Fitting a nanobody to the flagellar brake protein YcgR

A protein surface that mixes charged and nonpolar side chains poses a chemical problem: a binder must cover the greasy patches while replacing the water it strips from polar groups. The site considered here, on the flagellar brake protein YcgR from Aquisalimonas, is such a surface. All structures and binding outcomes below come from computation, and none is measured.

Target sequence, possibly a single domain: MVEEGSAPEDGDRFTLTHQPDIVAVLRQLARRPELITAYFNQGRESINTAVVRVDPDRGELDLDPGPEPDVNRRALAAGSLVCMARENNVSVRFRVNTVREKESKDGTVFRAPLPDSLYRLQRREYFRVPTAVAKPVTCRIPTDDGETYTFRAMDLSLGGIGIIDASMDLSLSLRDVFSNCEVEIPGSSPLVMDLEVRNISRHMFRDGTVGRRVGLAFRNLSTNGSTLLQRYLQRLQIAQRSTQPDFD

Starting nanobody: QVQLQESGGGLVQPGGSLRLSCSASGSLSNSIFVGWYRQALGKQRELVANIFGGGYTHYIDSVKGRFTISRDNAKNMVYLQMNSLKPEDTAVYFCNARRPVPGNPGESVDYWGQGTQVTVSS

A model of the two together, with the target as the first chain:
């Protein structure tokens, strides 16, 4: 049965499910190779790894294990890794299951079946920069009933904003559009735009309460607003990514 | 921060051997990917070999069986043993260390040495 009329989430539009497309992305990650952060244990633990081999004939891939034997044992016991990679303006996320250890002449690897799906986003406007805790970015959403809801942003891109909603008081559905919203970034006038709900996901706070992370796409952001946003994002990226040798 | 310095380059006859060394001014941990790249005159820098955090080694096809990468984290050293050298191996060889970017999963930053010249003359 084909479901019709559903508005896709942003994640669904960028999710690859055809093996040849998935293999192509994994082979790109293996070329240089690119660093992958692989999470397990509900995101509490991770290793830094890389794709070392993709074997589409056997339906398998190999990853470099982590450097610490105890961490590797826990990763193998978890049996599943959530893998994340970023290169320039491309973000990749995939899950590997049934992870097992294999020895080869070039070293030990973690071997797993190829993922069934792979998220890949290649747009400059979707590159997300985490906001600074000390200089918060806030998002104000007015509603038709006269209420205004204020949220803290977790991240920001040229095309959208990710907010955290602990109270869950605002009624939200995918594709809802809120008019005349304001995003306040440090050092500039508030940015005014419309916001469209593109994704809603569960978010677990440190105290165990459950809320949500809401991804919102900008609509009707003015050219001037976009320029201010771009400058702010550039400043954030410089501050967060500086690697000059005499500063380490 | 990591500052890298290569040594061990020089002039060698075809079929000869050289051992390149790379010293690091900062601590090399097993979480840092380490590699050797080379750049021949008029060409782009290309990967030669990597050794990953988990110990897996990778070589480009043209050097497999002839070159061996290794690391000694206690001494902050990375080595490239180059055997059966060919004129095509002539290049400036660069040591590379690759660190993850904190707070940005899957992103990394590269640190490079100044390079050491290897010349294989026929």
């Amino acid at each position: 049965m084909v479901e019709e009329g559903s508005a896709p989430e942003d994640g669904d539009r960028f999710t690859l499910t055809h093996q040849p497309d998935i293999v192509a992305v994994l082979r790109q990650l293996a070329r240089r190779p690119e660093l992958i952060t692989a999470y397990f244990n509900q995101g509490r633990e991770s290793i830094n790894t890389a794709v070392v081999r993709v074997d589409p004939d056997r339906g398998e891939l190999d990853l470099d294990p982590g450097p610490e034997p105890d961490v590797n044992r826990r990763a193998l016991a978890a049996g599943s890794l959530v893998c994340m990679a970023r290169e320039n303006n491309v973000s990749v996320r995939f899950r590997v299951n049934t992870v097992r250890e294999k020895e080869s002449k070039d070293g030990t690897v973690f071997r797993a079946p190829l993922p069934d799906s792979l998220y890949r986003l290649q747009r400059r406007e979707y590159f997300r920069v985490p906001t600074a805790v000390a200089k918060p970015v806030t998002c104000r959403i007015p509603t038709d009933d006269g209420e205004t809801y204020t949220f803290r942003a977790m991240d920001l891109s040229l095309g959208g904003i990710g907010i955290i909603d602990a109270s869950m008081d605002l009624s939200l559905s995918l594709r809802d559009v809120f008019s005349n919203c304001e995003v306040e970034i440090p050092g500039s006038s508030p940015l005014v735009m419309d916001l469209e709900v593109r994704n809603i996901s569960r978010h677990m706070f440190r105290d165990g309460t459950v809320g949500r992370r809401v991804g919102l796409a900008f609509r009707n952001l003015s050219t001037n607003g976009s320029t201010l946003l771009q400058r702010y994002l550039q400043r954030l990226q410089i501050a967060q990514r500086s690697t000059q040798p005499d500063f380490d | 921060q990591v500052q890298l310095q290569e040594s061990g380059g020089g002039l060698v006859q075809p079929g000869g051997s050289l051992r390149l060394s790379c010293s690091a001014s900062g601590s090399l941990s097993n979480s840092i990917f380490v590699g050797w790249y080379r750049q021949a005159l008029g060409k782009q820098r290309e990967l030669v070999a990597n050794i990953f955090g988990g110990g897996y080694t990778h070589y480009i096809d043209s050097v497999k069986g002839r070159f061996t990468i290794s690391r000694d984290n206690a001494k902050n050293m990375v080595y490239l043993q180059m055997n059966s050298l060919k004129p095509e191996d002539t290049a400036v060889y660069f040591c590379n260390a690759r660190r993850p970017v904190p707070g940005n999963p899957g992103e990394s930053v590269d640190y490079w040495g100044q390079g050491t010249q290897v010349t294989v003359s026929s």

Numbering runs sequentially along each chain, without an antibody scheme. Mutations are always in the binder, and each candidate is built on and compared with the working design, the best so far.

What happens when Arg98 to Gln is combined with Tyr111 to Arg, both in CDR3? Prediction: the pair is neutral. Arg98 lies against target Arg32, despite their like charges, and hydrogen-bonds to the backbone of target Pro33. In a shifted pose, Gln only grazes this stretch, so relief from repulsion may offset the lost contacts. Neither side chain at 111 makes steady contact. The starting design stays.

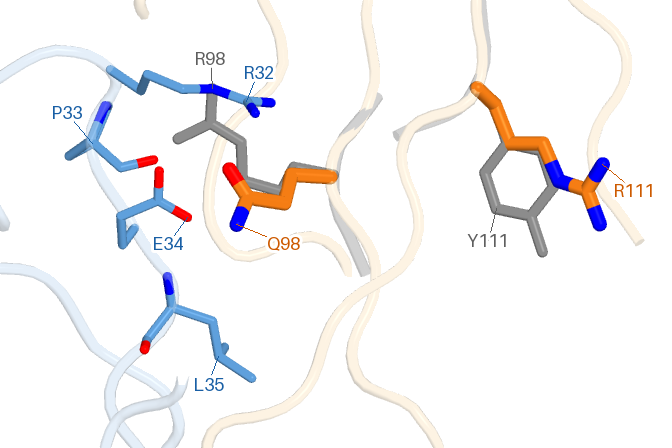
Arg98 to Gln and Tyr111 to Arg, with target Arg32 to Leu35; old side chains are gray, new ones orange and target residues blue. The close-ups each come from a single predicted structure, whose polar contacts are dashed; a bond that most other predictions lack is treated as absent in the text.

How do Tyr56 to Leu and Thr57 to Ser fare in CDR2? Prediction: affinity is essentially unchanged. Although the pose moves, Leu covers the same target residues as Tyr (Val52, Asp106, Gly107 and Val109), suggesting that the ring is dispensable here. Ser loses the backbone hydrogen bond that Thr makes to target Asp106. Neither mutation is kept.

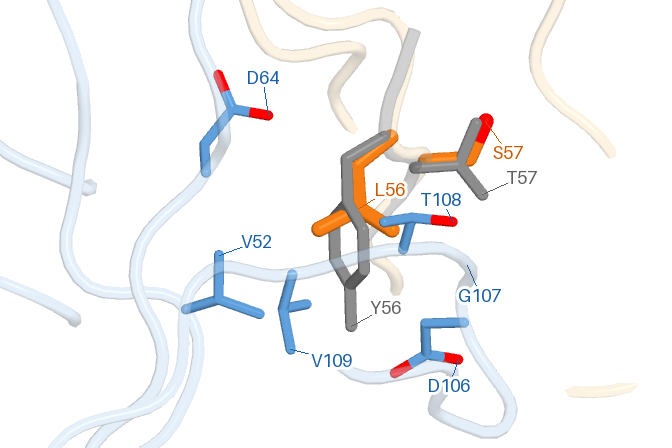
Tyr56 to Leu and Thr57 to Ser, with target Val52, Asp64 and Asp106 to Val109.

What follows from His58 to Phe in CDR2 with Pro102 to Arg in CDR3? Prediction: the effect is positive. Neither position touches the target steadily before or after, so the contacts do not explain the gain. The pose shifts, and binder Pro100 leaves target Leu35. Both mutations enter the working design.

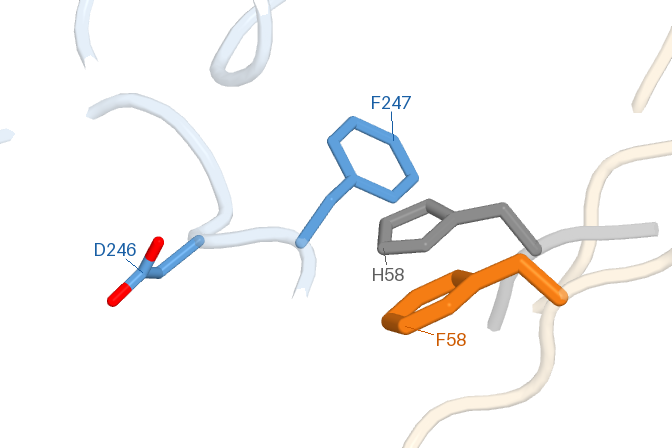
His58 to Phe, with target Asp246 and Phe247.

What is the effect of Gly54 to Val in CDR2 with Arg98 to Ile? Prediction: binding is far weaker, with no reliable pose. The backbone of Gly54 hydrogen-bonds to target Asp64 and Pro65, a close approach that a branched side chain could obstruct. Ile also cannot form the salt bridge that Arg98 now makes with target Glu34. Either could contribute, and both are dropped.

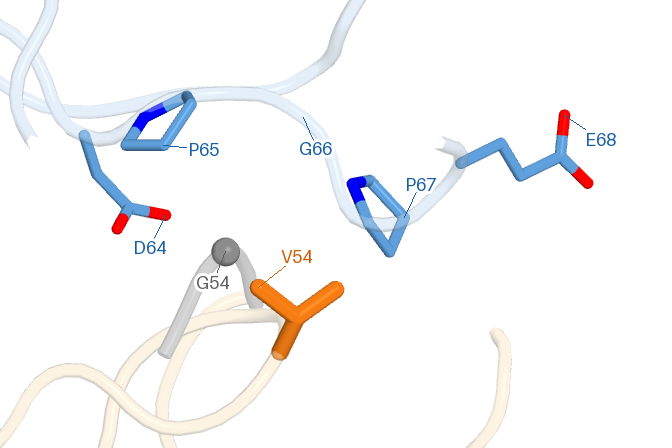
Gly54 to Val, laid onto the earlier pose, with target Asp64 to Glu68.

What about Phe52 to Gly and Thr57 to Val, both in CDR2? Prediction: affinity decreases. Phe52 rests on target Pro33, Ala50, Val52 and Asp64, whereas Gly merely brushes Asp64. Val57 preserves the bond between its backbone and that of target Asp106, though it loses a second hydrogen bond. The missing ring is the likelier cause, and the working design stands.

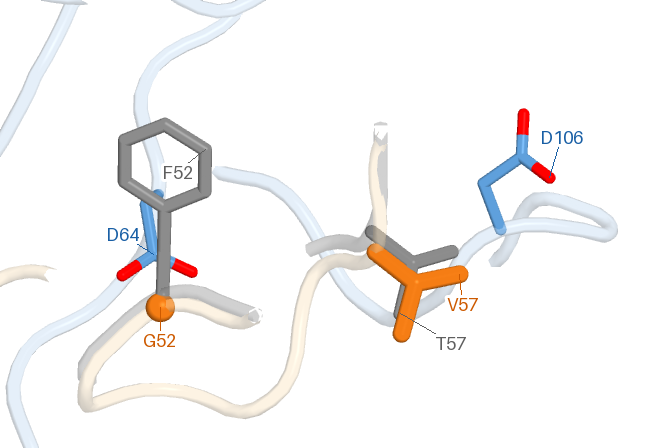
Phe52 to Gly and Thr57 to Val, with target Asp64 and Asp106.

How does Phe52 to Gly fare alongside Pro100 to Tyr and Glu107 to Trp in CDR3? Prediction: the combination is deleterious. In a shifted pose, Tyr100 adds target Leu35 to its contact with Asn48, and Trp107 lies against target Arg86 and Phe127. However, the Phe52 packing disappears, as do the salt bridges from Glu107 to target Arg86 and Arg123. The new aromatic contacts apparently cannot make up the difference, and nothing is carried forward.

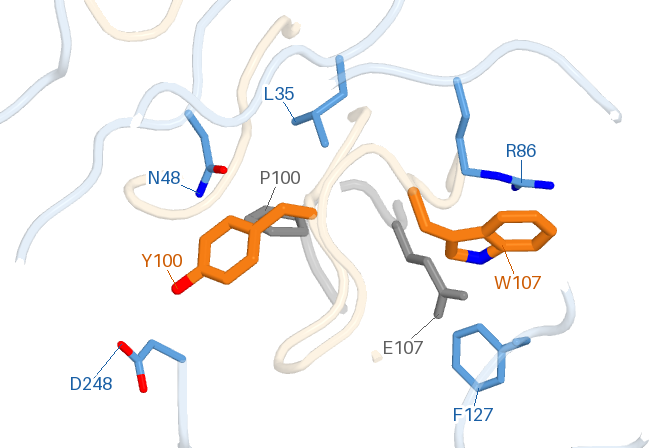
Glu107 to Trp and Pro100 to Tyr, with target Leu35, Asn48, Arg86, Phe127 and Asp248.

What comes of Phe33 to Pro in CDR1 with Pro105 to Tyr in CDR3? Prediction: the candidate binds more tightly. Position 33 moves from target Arg32 and Pro33 to Leu35. Position 105 leaves target Thr37 and Tyr39 to lie on Ser91 and Leu121, with a backbone hydrogen bond to Ser91. As the pose shifts, binder Ser31 gains hydrogen bonds to target Asn48 and contact with Pro67. The reach of Tyr and the resettled CDR1 may both help, and both mutations are adopted.

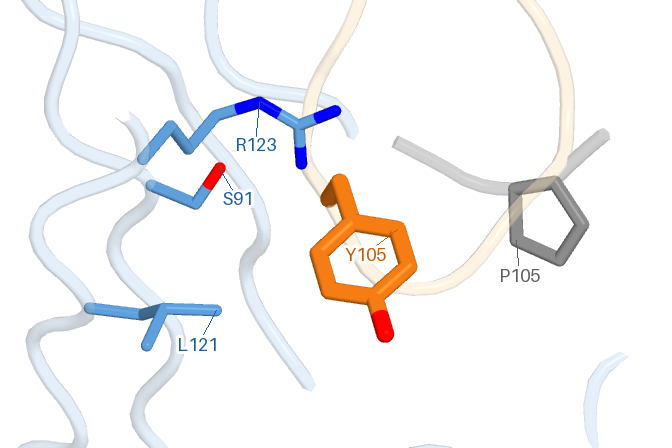
Pro105 to Tyr, with target Ser91, Leu121 and Arg123.

What results from Phe52 to Thr with Asn104 to Glu in CDR3? Prediction: the effect is strongly negative. Phe52 now covers target Pro33, Leu35, Thr49 and Ala50, and Thr trades all this for a hydrogen bond to target Asp64. The pose changes, and binder Tyr56 loses its hold on Asp64. Position 104 only skims target Met84 either way, which points toward the loss of nonpolar cover at 52. The pair is discarded.

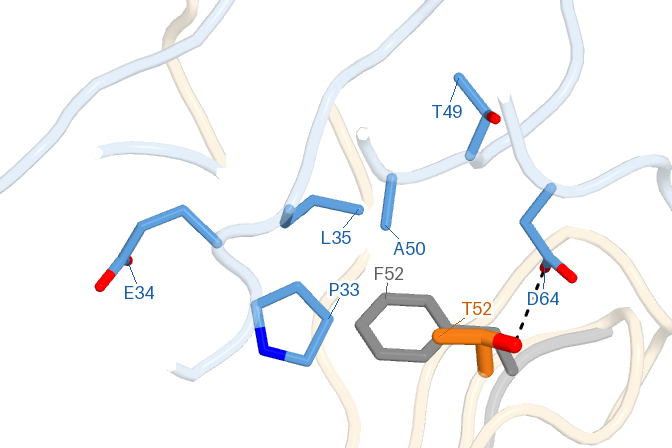
Phe52 to Thr, with target Pro33, Glu34, Leu35, Thr49, Ala50 and Asp64.

What if Ile32 to Tyr in CDR1 accompanies Phe52 to Val and Asn104 to Ser? Prediction: affinity falls sharply. Val touches target Pro33 and Asp64 but misses Leu35, Thr49 and Ala50. Positions 32 and 104 make little or no contact before or after. In the altered pose, binder Ser31 and Tyr56 lose their hydrogen bonds to target Asn48 and Asp64, respectively. Size as well as nonpolar character seems to matter at 52, and the working design is unchanged.

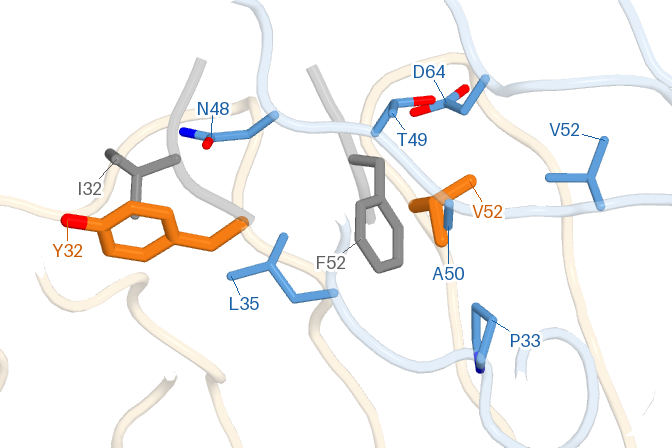
Phe52 to Val and Ile32 to Tyr, with target Pro33, Leu35, Asn48 to Ala50, Val52 and Asp64.

How does the binder respond to Gly54 to Asp with Gly106 to Tyr in CDR3? Prediction: the pair is highly deleterious, and no dependable pose emerges. Asp would bring bulk and a like charge to where Gly54 bonds with target Asp64. Tyr might crowd target Met84, Ala85 and Arg86, which Gly106 lightly touches. Both glycines stay.

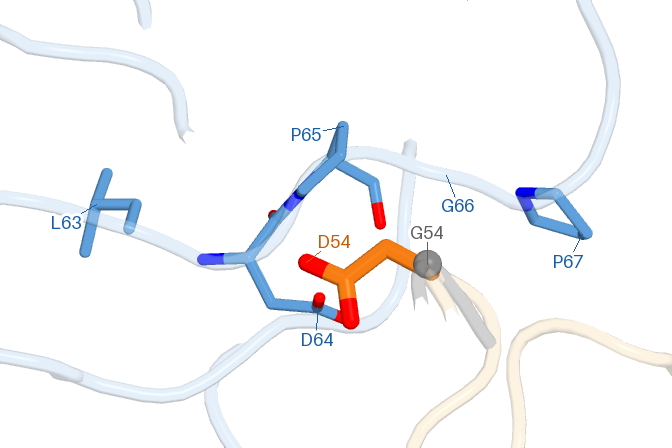
Gly54 to Asp, laid onto the earlier pose, with target Leu63 to Pro67.

What does Gly54 to Gln do together with Glu107 to Asp? Prediction: binding is much weaker, and the pose is unresolved. Asp keeps the charge with which Glu107 pairs with target Arg123, making it the milder change. With branched, acidic and neutral polar replacements at 54 all faring badly, lack of room beside target Asp64 and Pro65 is a plausible cause, although none is tested alone. This pair is set aside.

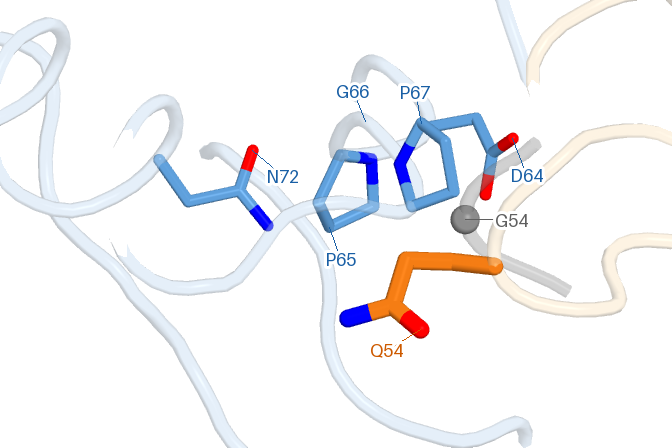
Gly54 to Gln, with target Asp64 to Pro67 and Asn72.

What is the outcome of Gly53 to Asp in CDR2 with Tyr105 to Lys? Prediction: affinity drops steeply, with no trustworthy pose. Gly53 skirts target Asp64 to Pro67, where an added acid could be crowded or repelled. Lys would replace the ring on target Ser91 and Leu121 with a positive charge near Arg123. The two effects cannot be separated, and neither mutation is kept.

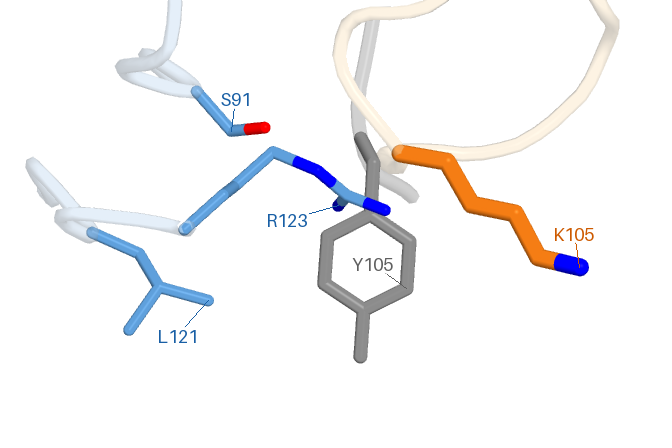
Tyr105 to Lys, laid onto the earlier pose, with target Ser91, Leu121 and Arg123.

What happens with Asn30 to Asp in CDR1, Pro100 to Ala and Glu107 to Asp? Prediction: the set is beneficial. Glu107 forms a salt bridge only with target Arg123, while the shorter Asp pairs with both Arg86 and Arg123. Binder Gly103 also gains a backbone hydrogen bond to target Tyr39. These gains may outweigh Ala100 loosening its contact with target Leu35 and Asn48, and Asp30 sitting near the like charge of target Glu68. All three join the working design.

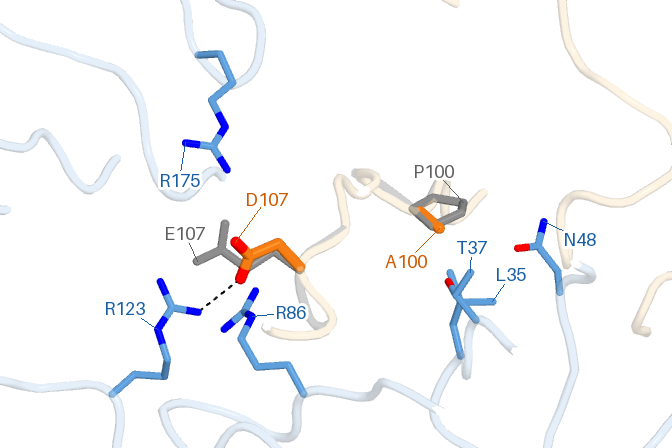
Pro100 to Ala and Glu107 to Asp, with target Leu35, Thr37, Asn48, Arg86, Arg123 and Arg175.

What follows from Gly55 to Glu in CDR2 with Arg98 to Ser? Prediction: the effect is severely negative, and no pose can be assigned reliably. Glu would put an acid near target Asp64, which Gly55 grazes. Ser is probably too short to retain the contacts of Arg98 with target Arg32 and Pro33. The earlier neutral result with Gln98 casts more suspicion on position 55, without settling the matter. Both mutations are left out.

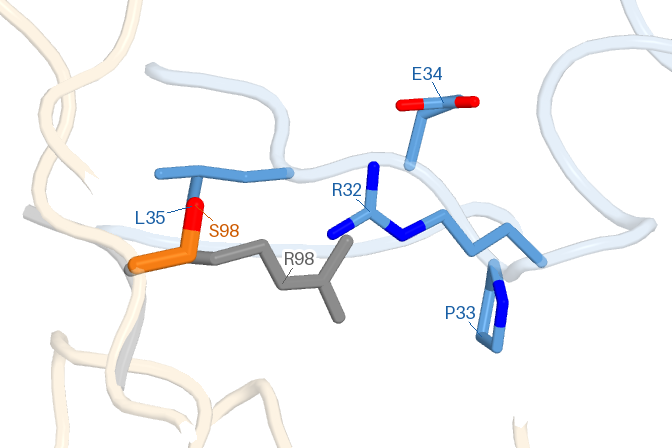
Arg98 to Ser, laid onto the earlier pose, with target Arg32 to Leu35.

The best design overall carries Asp30, Pro33, Phe58, Ala100, Arg102, Tyr105 and Asp107. It is predicted to bind far more tightly than the starting nanobody, with a confidently modelled interface. Here binder Phe58 does reach target Arg32 and Pro33, while binder Arg102 lies on target Tyr39 and hydrogen-bonds to the backbone of Gly43.

Final sequence: QVQLQESGGGLVQPGGSLRLSCSASGSLSDSIPVGWYRQALGKQRELVANIFGGGYTFYIDSVKGRFTISRDNAKNMVYLQMNSLKPEDTAVYFCNARRAVRGNYGDSVDYWGQGTQVTVSS

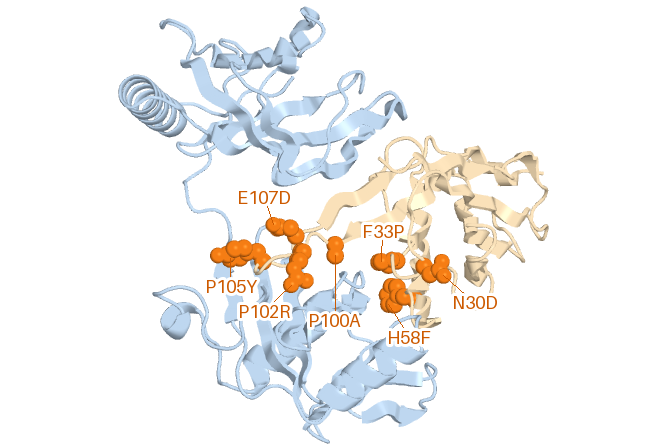
The final complex, with the target pale blue, the binder pale orange and side chains that differ from the start as orange spheres.

For this target, the predictions favor a large nonpolar ring at binder position 52, over target Pro33, Thr49 and Ala50, and glycines at 53 to 55, especially at 54, whose backbone bonds to target Asp64 and Pro65. In CDR3 they favor Tyr105 against target Ser91 and Leu121, and a short acid at 107 between target Arg86 and Arg123. Binder Asp110 pairs with target Arg32 and binder Ser31 bonds to target Asn48, though neither is varied. Because mutations come in groups, each preference is an inference. The predictions argue against shrinking position 52, adding side chains to the CDR2 glycines, or placing new like charges beside target Asp64 or Arg123.